The residue that stands out on this surface is a tryptophan, a broad, greasy side chain on a strand that also carries acidic residues. It belongs to a DUF6984 family protein from Bacteroidota, and the sequence used may be only one domain of it. The binder is a nanobody, a single antibody domain that usually grips its target through three variable loops. Both the structures and the outcomes below were computed, not measured, so experiments could show different effects on binding.

Target sequence: MEHLMLVEFMERNRRITKDEGRLLEFLIEKSSLEVPENWKDILVVSPMDDGGMGSLSLSLPPYDNENHSFGREVSTCNFLDSDGVLVIASLYLDENDRLFELDMWKVDFQPLLKIPDKFNENEWEKT

Starting nanobody sequence: EVQLVESGGGLVQAGGFLRLSCELRGSSSSISTSAWFRQAPGKEREFVAGMHKLTYYEEFVKGRFTISRDNAKSTVYLQMSSLKPEDTAIYFCARGLGRRNFLLMDEYDYWGRGTQVTVSS

Computed backbone of the complex, before any changes:
Amino acid sequence: MEHLMLVEFMERNRRITKDEGRLLEFLIEKSSLEVPENWKDILVVSPMDDGGMGSLSLSLPPYDNENHSFGREVSTCNFLDSDGVLVIASLYLDENDRLFELDMWKVDFQPLLKIPDKFNENEWEKT
Amino acid sequence: EVQLVESGGGLVQAGGFLRLSCELRGSSSSISTSAWFRQAPGKEREFVAGMHKLTYYEEFVKGRFTISRDNAKSTVYLQMSSLKPEDTAIYFCARGLGRRNFLLMDEYDYWGRGTQVTVSS
């Protein structure tokens, strides 16, 4: 049971958490992508093996991205984790312009602790 | 179809400097992260510096090495200064999408053949 619960948390097609929904909503709105009104309820995500930094593969039914590849980045943002470490979040589409991936890079490569309430736009001003 | 060509290695005295270059030849549409790794004799290949949205450096080179790029030439550079004998290694350019933990070699699809850097005391 414990092993199955861990596998479901780390590798399963699941629904987004509330915090993940807040982050994805920010990135989707910034990207000007059109998504169904109920996207939060139907979006399927799977945690990626990134050392716990919070990256997700994304699949918005009826589309399946199993055999699709990276197409382009459409929006990005940043925030501080609860330990003060910078996290860069990026929204990617596949080659057919469908939701593909939330990329999370915590700059010390340690596990993500918490997605905050607010996010910062525009990365090039933070050289 | 993608080829990475490193250059700029050589023999230098401690305290000296070198500039490594890594030219991308071929399609670049699936490359968003560039990195330098190094491998000393008998050791495993290790991350040195990378460029993924921001630059990132391992502690043992911070302040001494600078990664940069020239998109018009499809080239990434590693400016190395204050070189030490322990910096002696083959330096490899790596490129990929950087979709996960870009410290890991498995995150890179394209690799150069490497360029030797030798720092004499």
């Amino acid at each position: 049971m414990e092993h199955l619960m861990l596998v479901e948390f780390m590798e399963r097609n699941r629904r987004i958490t509330k915090d993940e929904g807040r982050l994805l909503e920010f990135l989707i709105e910034k990207s000007s992508l059109e998504v169904p009104e109920n996207w939060k309820d139907i979006l399927v995500v799977s945690p990626m093996d990134d050392g716990g930094m919070g990256s997700l593969s994304l699949s918005l039914p009826p589309y399946d991205n199993e055999n699709h590849s990276f197409g382009r980045e459409v929006s990005t943002c940043n925030f501080l984790d609860s330990d003060g470490v910078l996290v860069i979040a990026s929204l990617y589409l596949d080659e057919n312009d469908r939701l593909f991936e939330l990329d999370m890079w915590k700059v010390d490569f340690q596990p993500l602790l918490k997605i905050p309430d607010k996010f910062n736009e525009n990365e090039w001003e933070k050289t | 179809e993608v080829q990475l060509v490193e250059s700029g290695g050589g023999l230098v005295q401690a305290g000296g400097f070198l500039r490594l270059s890594c030219e991308l030849r071929g399609s670049s549409s699936s490359i968003s992260t560039s990195a330098w790794f190094r491998q000393a004799p008998g050791k495993e290949r290790e991350f040195v510096a990378g460029m993924h949205k921001l630059t990132y450096y391992e502690e043992f080179v911070k302040g001494r090495f600078t990664i940069s790029r020239d998109n018009a030439k499809s080239t990434v550079y590693l400016q190395m200064s204050s070189l030490k004998p322990e910096d002696t290694a083959i330096y490899f350019c790596a490129r990929g999408l950087g979709r996960r933990n870009f410290l890991l070699m498995d995150e890179y699809d394209y690799w150069g053949r490497g360029t030797q850097v030798t720092v004499s005391s």

Numbering runs sequentially along each chain, so the nanobody positions don't follow an antibody numbering scheme. The tryptophan is target Trp105. Around it lie the acidic residues Glu73, Glu101 and Asp103, the aromatic residues Phe70, Tyr92, Phe100 and Phe109, and a loop containing Asp49 and Asp50. A binder here has to deal with both grease and negative charge. The starting nanobody, the first parent sequence, had no placement on the target that the model could trust.

The first candidate combined L54W in the second loop with R100H and N101Y in the third. Its predicted binding was reduced, so the parent sequence stayed. The swaps added two large aromatic rings and replaced an arginine with a less strongly basic histidine. Neither version had a dependable placement, so contacts cannot explain the result or separate the three swaps.

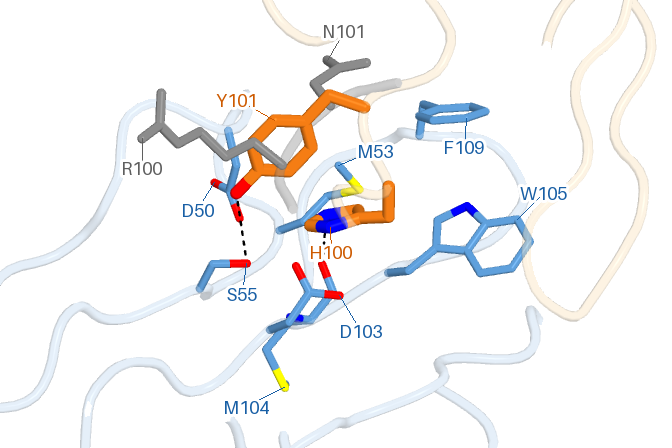
R100H and N101Y on the nanobody (old side chains gray, new ones orange), with target residues including Asp50, Asp103, Trp105 and Phe109 in blue. Here and below, any dashes link polar atoms that lie close in one sampled model; the description keeps to bonds found in a majority of the models.

The next candidate carried one third-loop swap, R99L, and was inferior by the score; the parent sequence was kept. Leucine is shorter than arginine, uncharged and greasy. With no reliable pose on either side of the change, its effect at the interface remained unexplained.

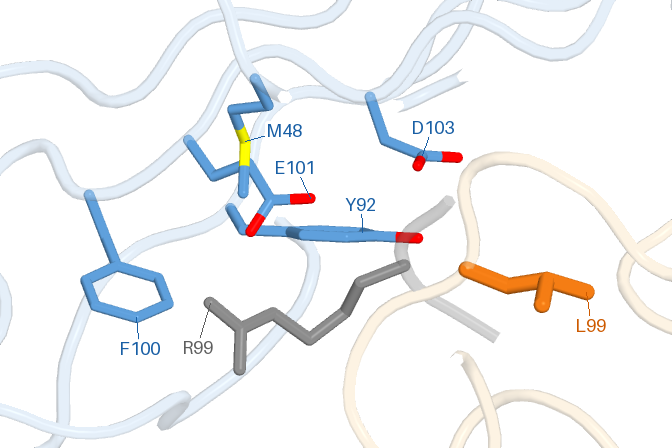
R99L on the nanobody, with target residues Met48, Tyr92, Phe100, Glu101 and Asp103.

In the second loop, Y56I was tried alone. This candidate was predicted to bind more weakly and was set aside. Isoleucine keeps some greasy bulk but loses both the aromatic ring and the hydroxyl, and with them any chance of a side-chain hydrogen bond. Whether that mattered could not be read from the uncertain models.

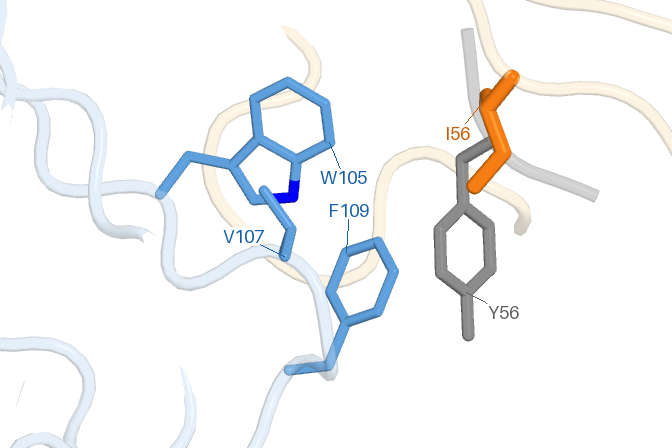
Y56I on the nanobody, with target residues Trp105, Val107 and Phe109.

F102Y, in the third loop, added a single hydroxyl to an aromatic ring. Predicted binding was reduced, and the parent sequence did not change. A hydroxyl makes a ring more polar, which can be costly if it is buried without a partner, but no trustworthy contacts showed whether this one was.

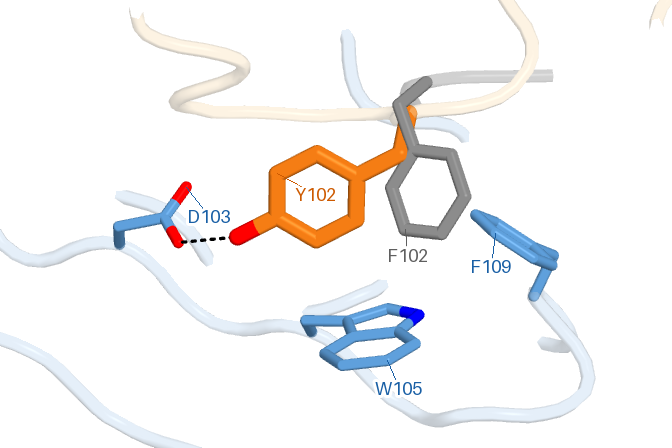
F102Y on the nanobody, with target residues Asp103, Trp105 and Phe109.

Another candidate joined H52G in the second loop to G96A and F102M in the third. It too was inferior by the score and was not carried forward. Glycine removed a whole side chain at 52, alanine added a methyl group at 96, and methionine replaced a flat ring with a flexible chain at 102. The three effects cannot be separated, and again there was no confident pose to consult.

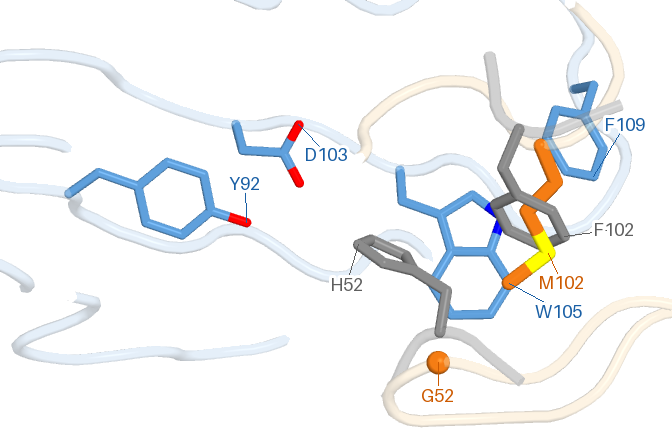
F102M and H52G on the nanobody, with target residues Tyr92, Asp103, Trp105 and Phe109.

L97F and L103V, both in the third loop, were then paired. Predicted binding was essentially unchanged, and the parent sequence was retained. One swap enlarged a greasy side chain and the other trimmed one, so the loop's overall character barely altered. The contacts were too uncertain to show whether two effects cancelled or neither mattered.

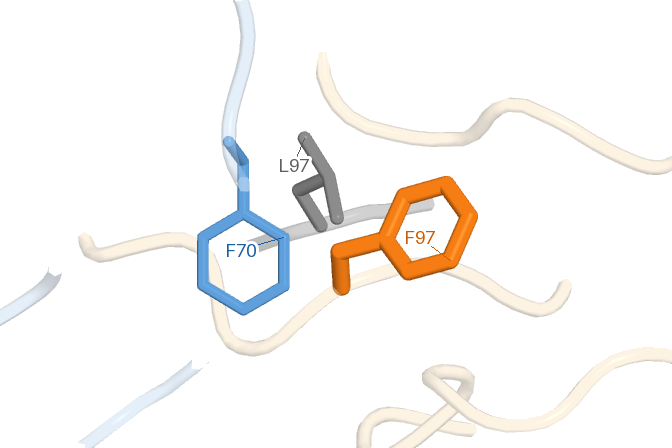
L97F on the nanobody, with target residue Phe70.

A further third-loop pair, L97I and R99F, was predicted to bind more weakly than the parent sequence, which remained in place. Position 97 kept a greasy side chain of similar size, while position 99 exchanged a positive charge for an aromatic ring. The model still offered no dependable interface, so neither swap could be blamed.

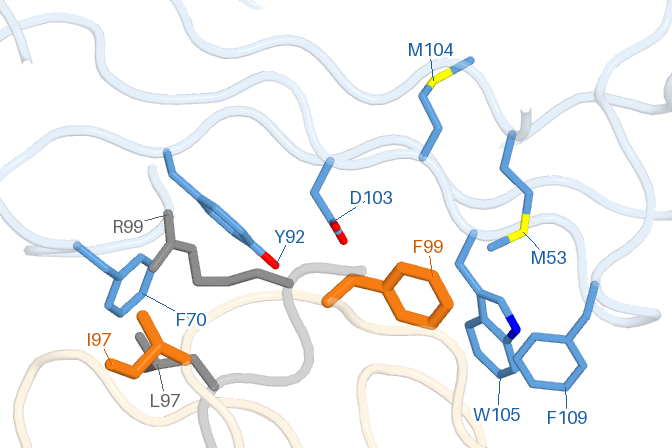
R99F and L97I on the nanobody, with target residues including Phe70, Tyr92, Asp103, Trp105 and Phe109.

The following candidate brought together K53Y in the second loop and L97Y and R99L in the third. It was superior by the score and became the new parent sequence. Now there was a confident pose. Tyr53 hydrogen-bonded to target Glu73 and lay against Trp124. Tyr97 packed on Phe70 and Tyr92, hydrogen-bonded to Glu101, and made a backbone hydrogen bond to Tyr92. Leu99 packed on Ile88 and Trp105, with its backbone bonded to Asp103. Tyrosine probably suits this surface because it offers both a ring and a polar group. R99L had done worse alone, so its value seems to depend on its surroundings, and the gain belongs to the trio.

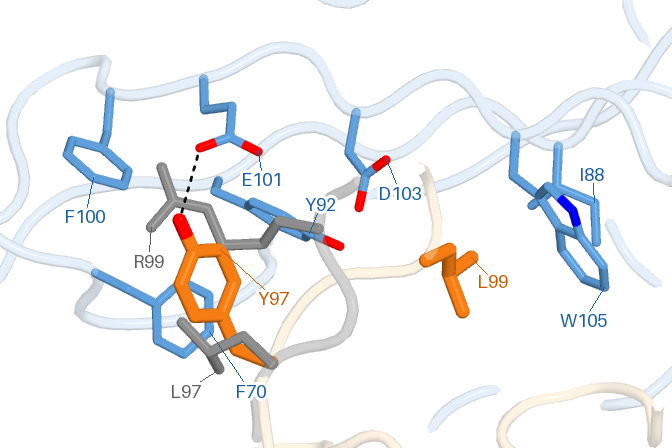
R99L and L97Y on the nanobody, with target residues including Phe70, Tyr92, Glu101, Asp103 and Trp105.

Next came H52N in the second loop with E107Q in the third. Predicted binding was improved, and both swaps were carried forward. His52 had made no steady contact, whereas Asn52 packed on target Trp105. Position 107 touched nothing steadily before or after, although glutamine did remove a negative charge from a binder facing an acidic surface. Leu99 also gained packing on Asp103. The new contact at 52 may have helped, but the pair was not separated.

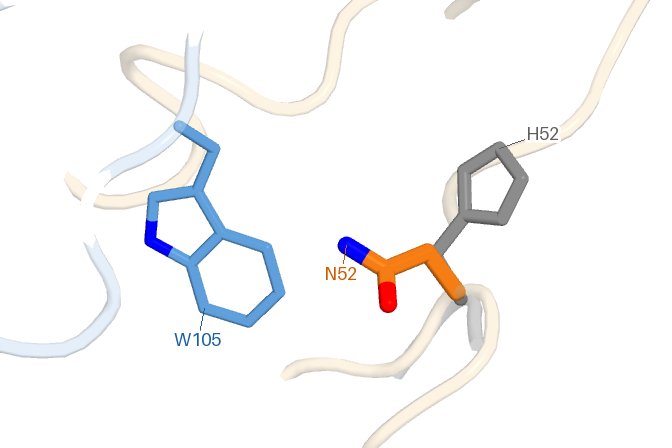
H52N on the nanobody, with target residue Trp105.

Y97P tested the third-loop tyrosine directly. The candidate was far inferior by the score and was rejected. In the parent sequence, Tyr97 packed on Phe70 and Tyr92 and hydrogen-bonded to Glu101; with proline, the confident pose disappeared. Proline has neither an aromatic ring nor a side-chain hydrogen-bonding group, and it stiffens the backbone, so losing any of these features could plausibly have contributed.

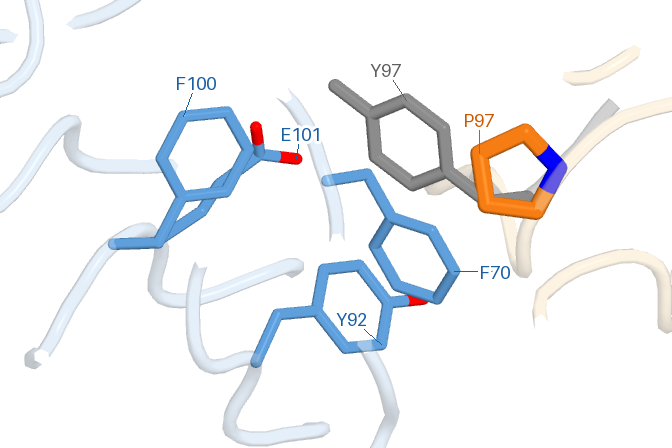
Y97P on the nanobody, with target residues Phe70, Tyr92, Phe100 and Glu101.

In the first loop, S32K was predicted to bind more tightly and gave a new parent sequence. Ser32 had no steady contact, while Lys32 formed a salt bridge with target Glu73. Tyr53 lost its hydrogen bond to that same glutamate, and Leu54 and Leu99 each lost some packing. In return, Tyr97 reached Phe100, Arg100 packed on Glu101, and Asn101 hydrogen-bonded to the backbone of Asp50. The likeliest reason for the gain is the pairing of opposite charges.

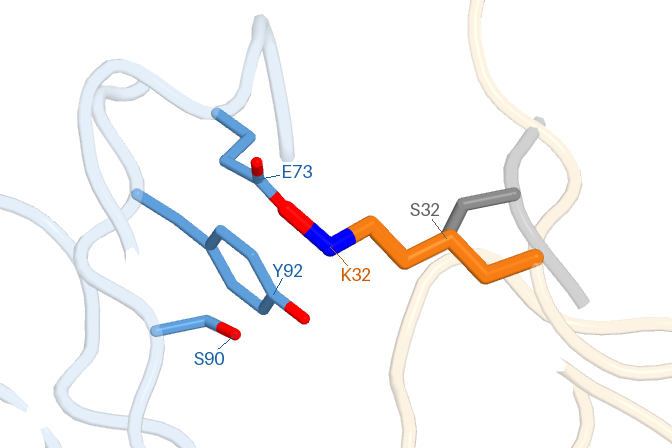
S32K on the nanobody, with target residues Glu73, Ser90 and Tyr92.

A triple candidate carried K32R in the first loop and Y97R and L99Y in the third. Predicted binding was greatly reduced, and the parent sequence stood. Arg32 preserved the salt bridge to Glu73, Arg97 formed one with Glu101, and Tyr99 kept the packing and backbone bond of Leu99. The visible losses were Tyr97's packing on Phe100 and Glu101, and contacts from Arg100, Phe102 and Leu103. These may have contributed, but they don't clearly account for so large a drop or single out one swap.

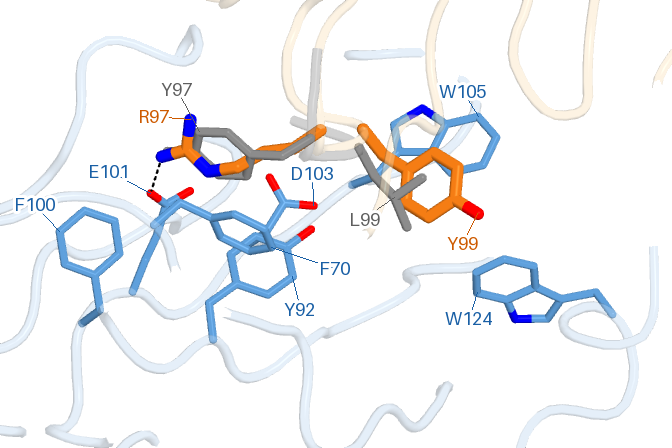
L99Y and Y97R on the nanobody, with target residues including Phe70, Tyr92, Glu101, Asp103 and Trp105.

Y108F, near the end of the third loop, removed one hydroxyl. The candidate was superior by the score and became the parent sequence. Neither tyrosine nor phenylalanine touched the target steadily at 108. Elsewhere, Lys32 gained a hydrogen bond to Ser90, Tyr53 packed on Ile88 and Gln107 on Asp50, while Arg100 lost packing on Met48, Ser55 and Glu101. Any benefit was therefore indirect, and the contacts don't establish its cause.

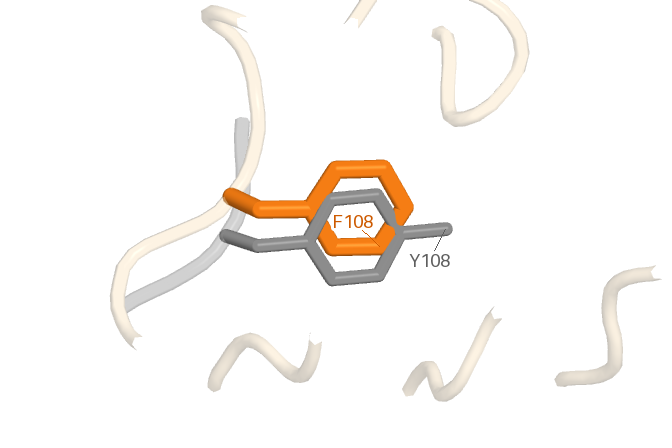
Y108F on the nanobody, with no target residue close enough to be drawn.

D106H replaced an acid in the third loop. Predicted binding was about the same, so the swap was not adopted. Asp106 had sat close to target Asp49, two like charges together; His106 instead packed on Asp49 and hydrogen-bonded to both its side chain and its backbone. But Lys32 lost its bond to Ser90, Arg100 its backbone bond to Asp103, and Asn101 its packing on Asp50. Those losses may have offset the local improvement.

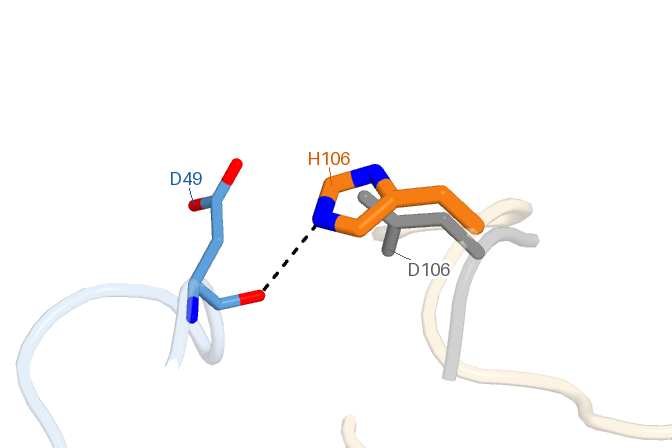
D106H on the nanobody, with target residue Asp49.

S30G in the first loop was paired with F102A in the third. This candidate was predicted to bind far more weakly, and the parent sequence was kept. Ser30 had packed on target Phe70, which Gly30 hardly reached. Phe102 had covered Trp105 and Phe109; Ala102 only grazed Phe109. Lost greasy contact is a plausible contributor, but the pair leaves the responsibility open.

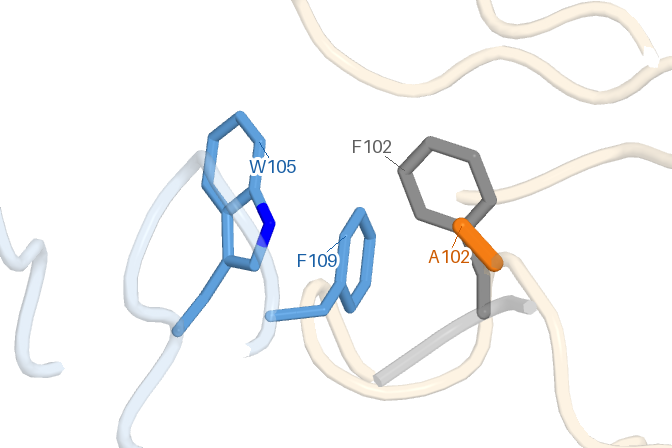
F102A on the nanobody, with target residues Trp105 and Phe109.

N52F in the second loop was then combined with L103F in the third. Predicted binding fell sharply, and neither swap was retained. Asn52 had packed on Trp105 and Leu103 on Phe109, but the confident pose was lost when both became phenylalanine. The added bulk may not have fitted, although the result cannot show at which position.

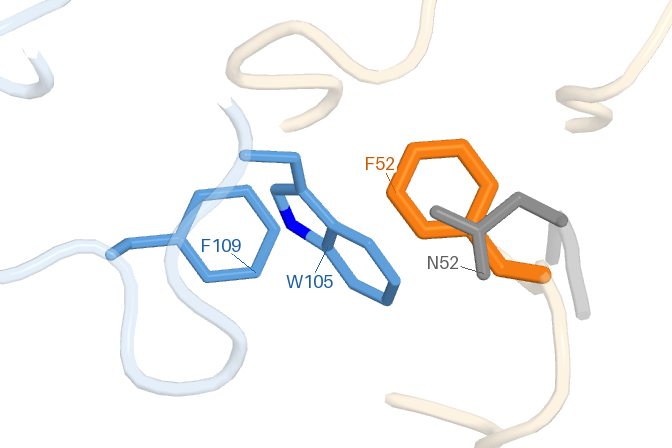
N52F on the nanobody, with target residues Trp105 and Phe109.

Another triple joined S30G in the first loop to G96A and D106G in the third. It was predicted to bind more tightly and became the parent sequence. Gly30 again gave up most of the contact with Phe70, and position 96 had no steady contact either way. Lys32's bond to Ser90 and Phe102's packing on Trp105 also went. The clearest local benefit was removing Asp106 from beside Asp49, which may have relieved charge repulsion, but the trio cannot be divided.

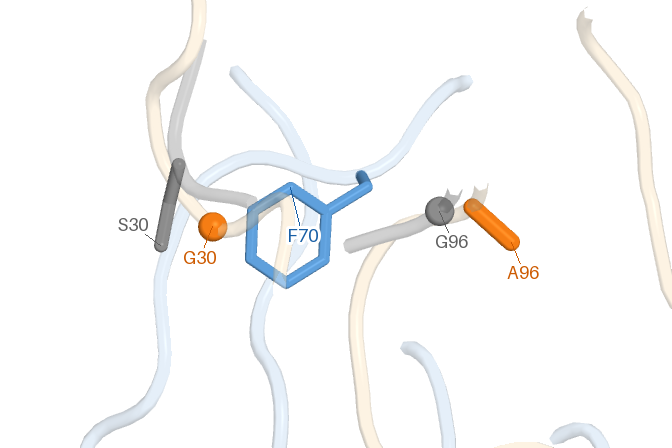
S30G and G96A on the nanobody, with target residue Phe70.

F102A was then tried alone on this parent sequence. Predicted binding improved, and the swap was carried forward. Phe102 had packed only on Phe109 here, and Ala102 still did. Tyr53 gained packing on Trp105, Tyr56 a hydrogen bond to the backbone of Val107, and Asn101 packing on Phe109. The smaller side chain may have made room for its neighbors. The same swap had appeared in a much weaker candidate, so its effect depends on the rest of the sequence.

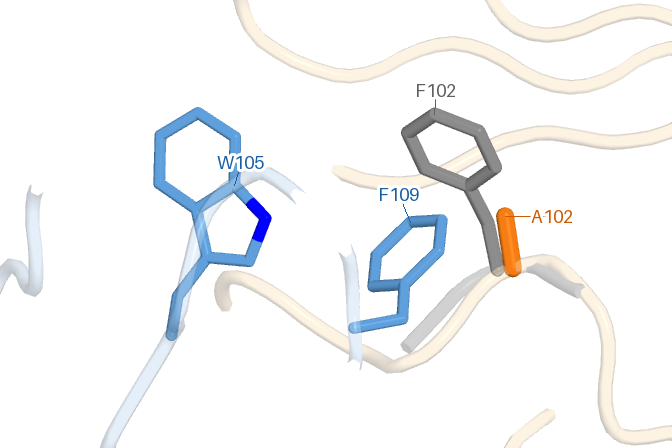
F102A on the nanobody, with target residues Trp105 and Phe109.

That last candidate was the best overall, with far better predicted binding than the starting nanobody and a confident predicted interface.

Final nanobody sequence: EVQLVESGGGLVQAGGFLRLSCELRGSSSGIKTSAWFRQAPGKEREFVAGMNYLTYYEEFVKGRFTISRDNAKSTVYLQMSSLKPEDTAIYFCARAYGLRNALLMGQFDYWGRGTQVTVSS

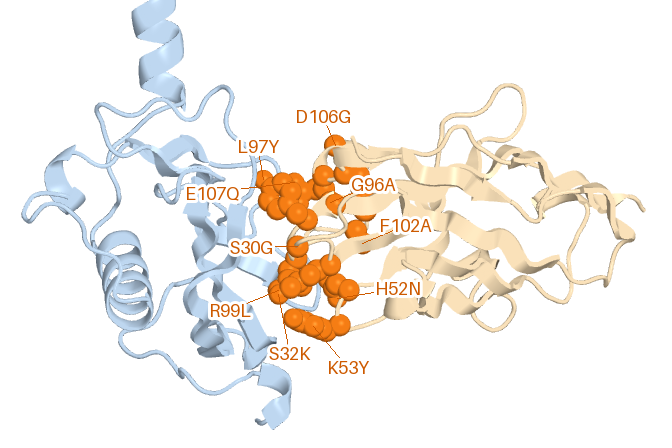
The whole final complex, with the target pale blue, the nanobody pale orange, and side chains that differ from the start shown as orange spheres.

The predictions favor a binder that covers Trp105 and its greasy neighbors while answering the surrounding acids. At position 97, tyrosine packs on Phe70, Tyr92 and Phe100 and hydrogen-bonds to Glu101; proline there was strongly disfavored. Leucine at 99 suits Ile88 and Trp105, but it fared well only alongside other changes. Lysine at 32 pairs with Glu73, and Arg100 forms salt bridges with Glu101 and Asp103 in the final model.

The second loop works best in these models with a compact, polar Asn52 against Trp105, Tyr53 across Trp105 and Trp124, Leu54 on Trp105 and Val107, and Tyr56 reaching Phe109 and the backbone of Val107. In the third loop, Asn101 bonds to the backbone of Asp50, Ala102 and Leu103 pack on Phe109, and Gln107 bonds to the backbone of Asp49.

It looks wise to avoid an acid at 106 facing Asp49, although histidine brought no net gain and glycine was tested only in company. Phenylalanine at 52 and 103 together is also best avoided. Small side chains at 30 and 102 need the right background, and phenylalanine at 108 was favored without touching the target. Filling space or adding charge is not enough by itself: each side chain has to suit its neighbors.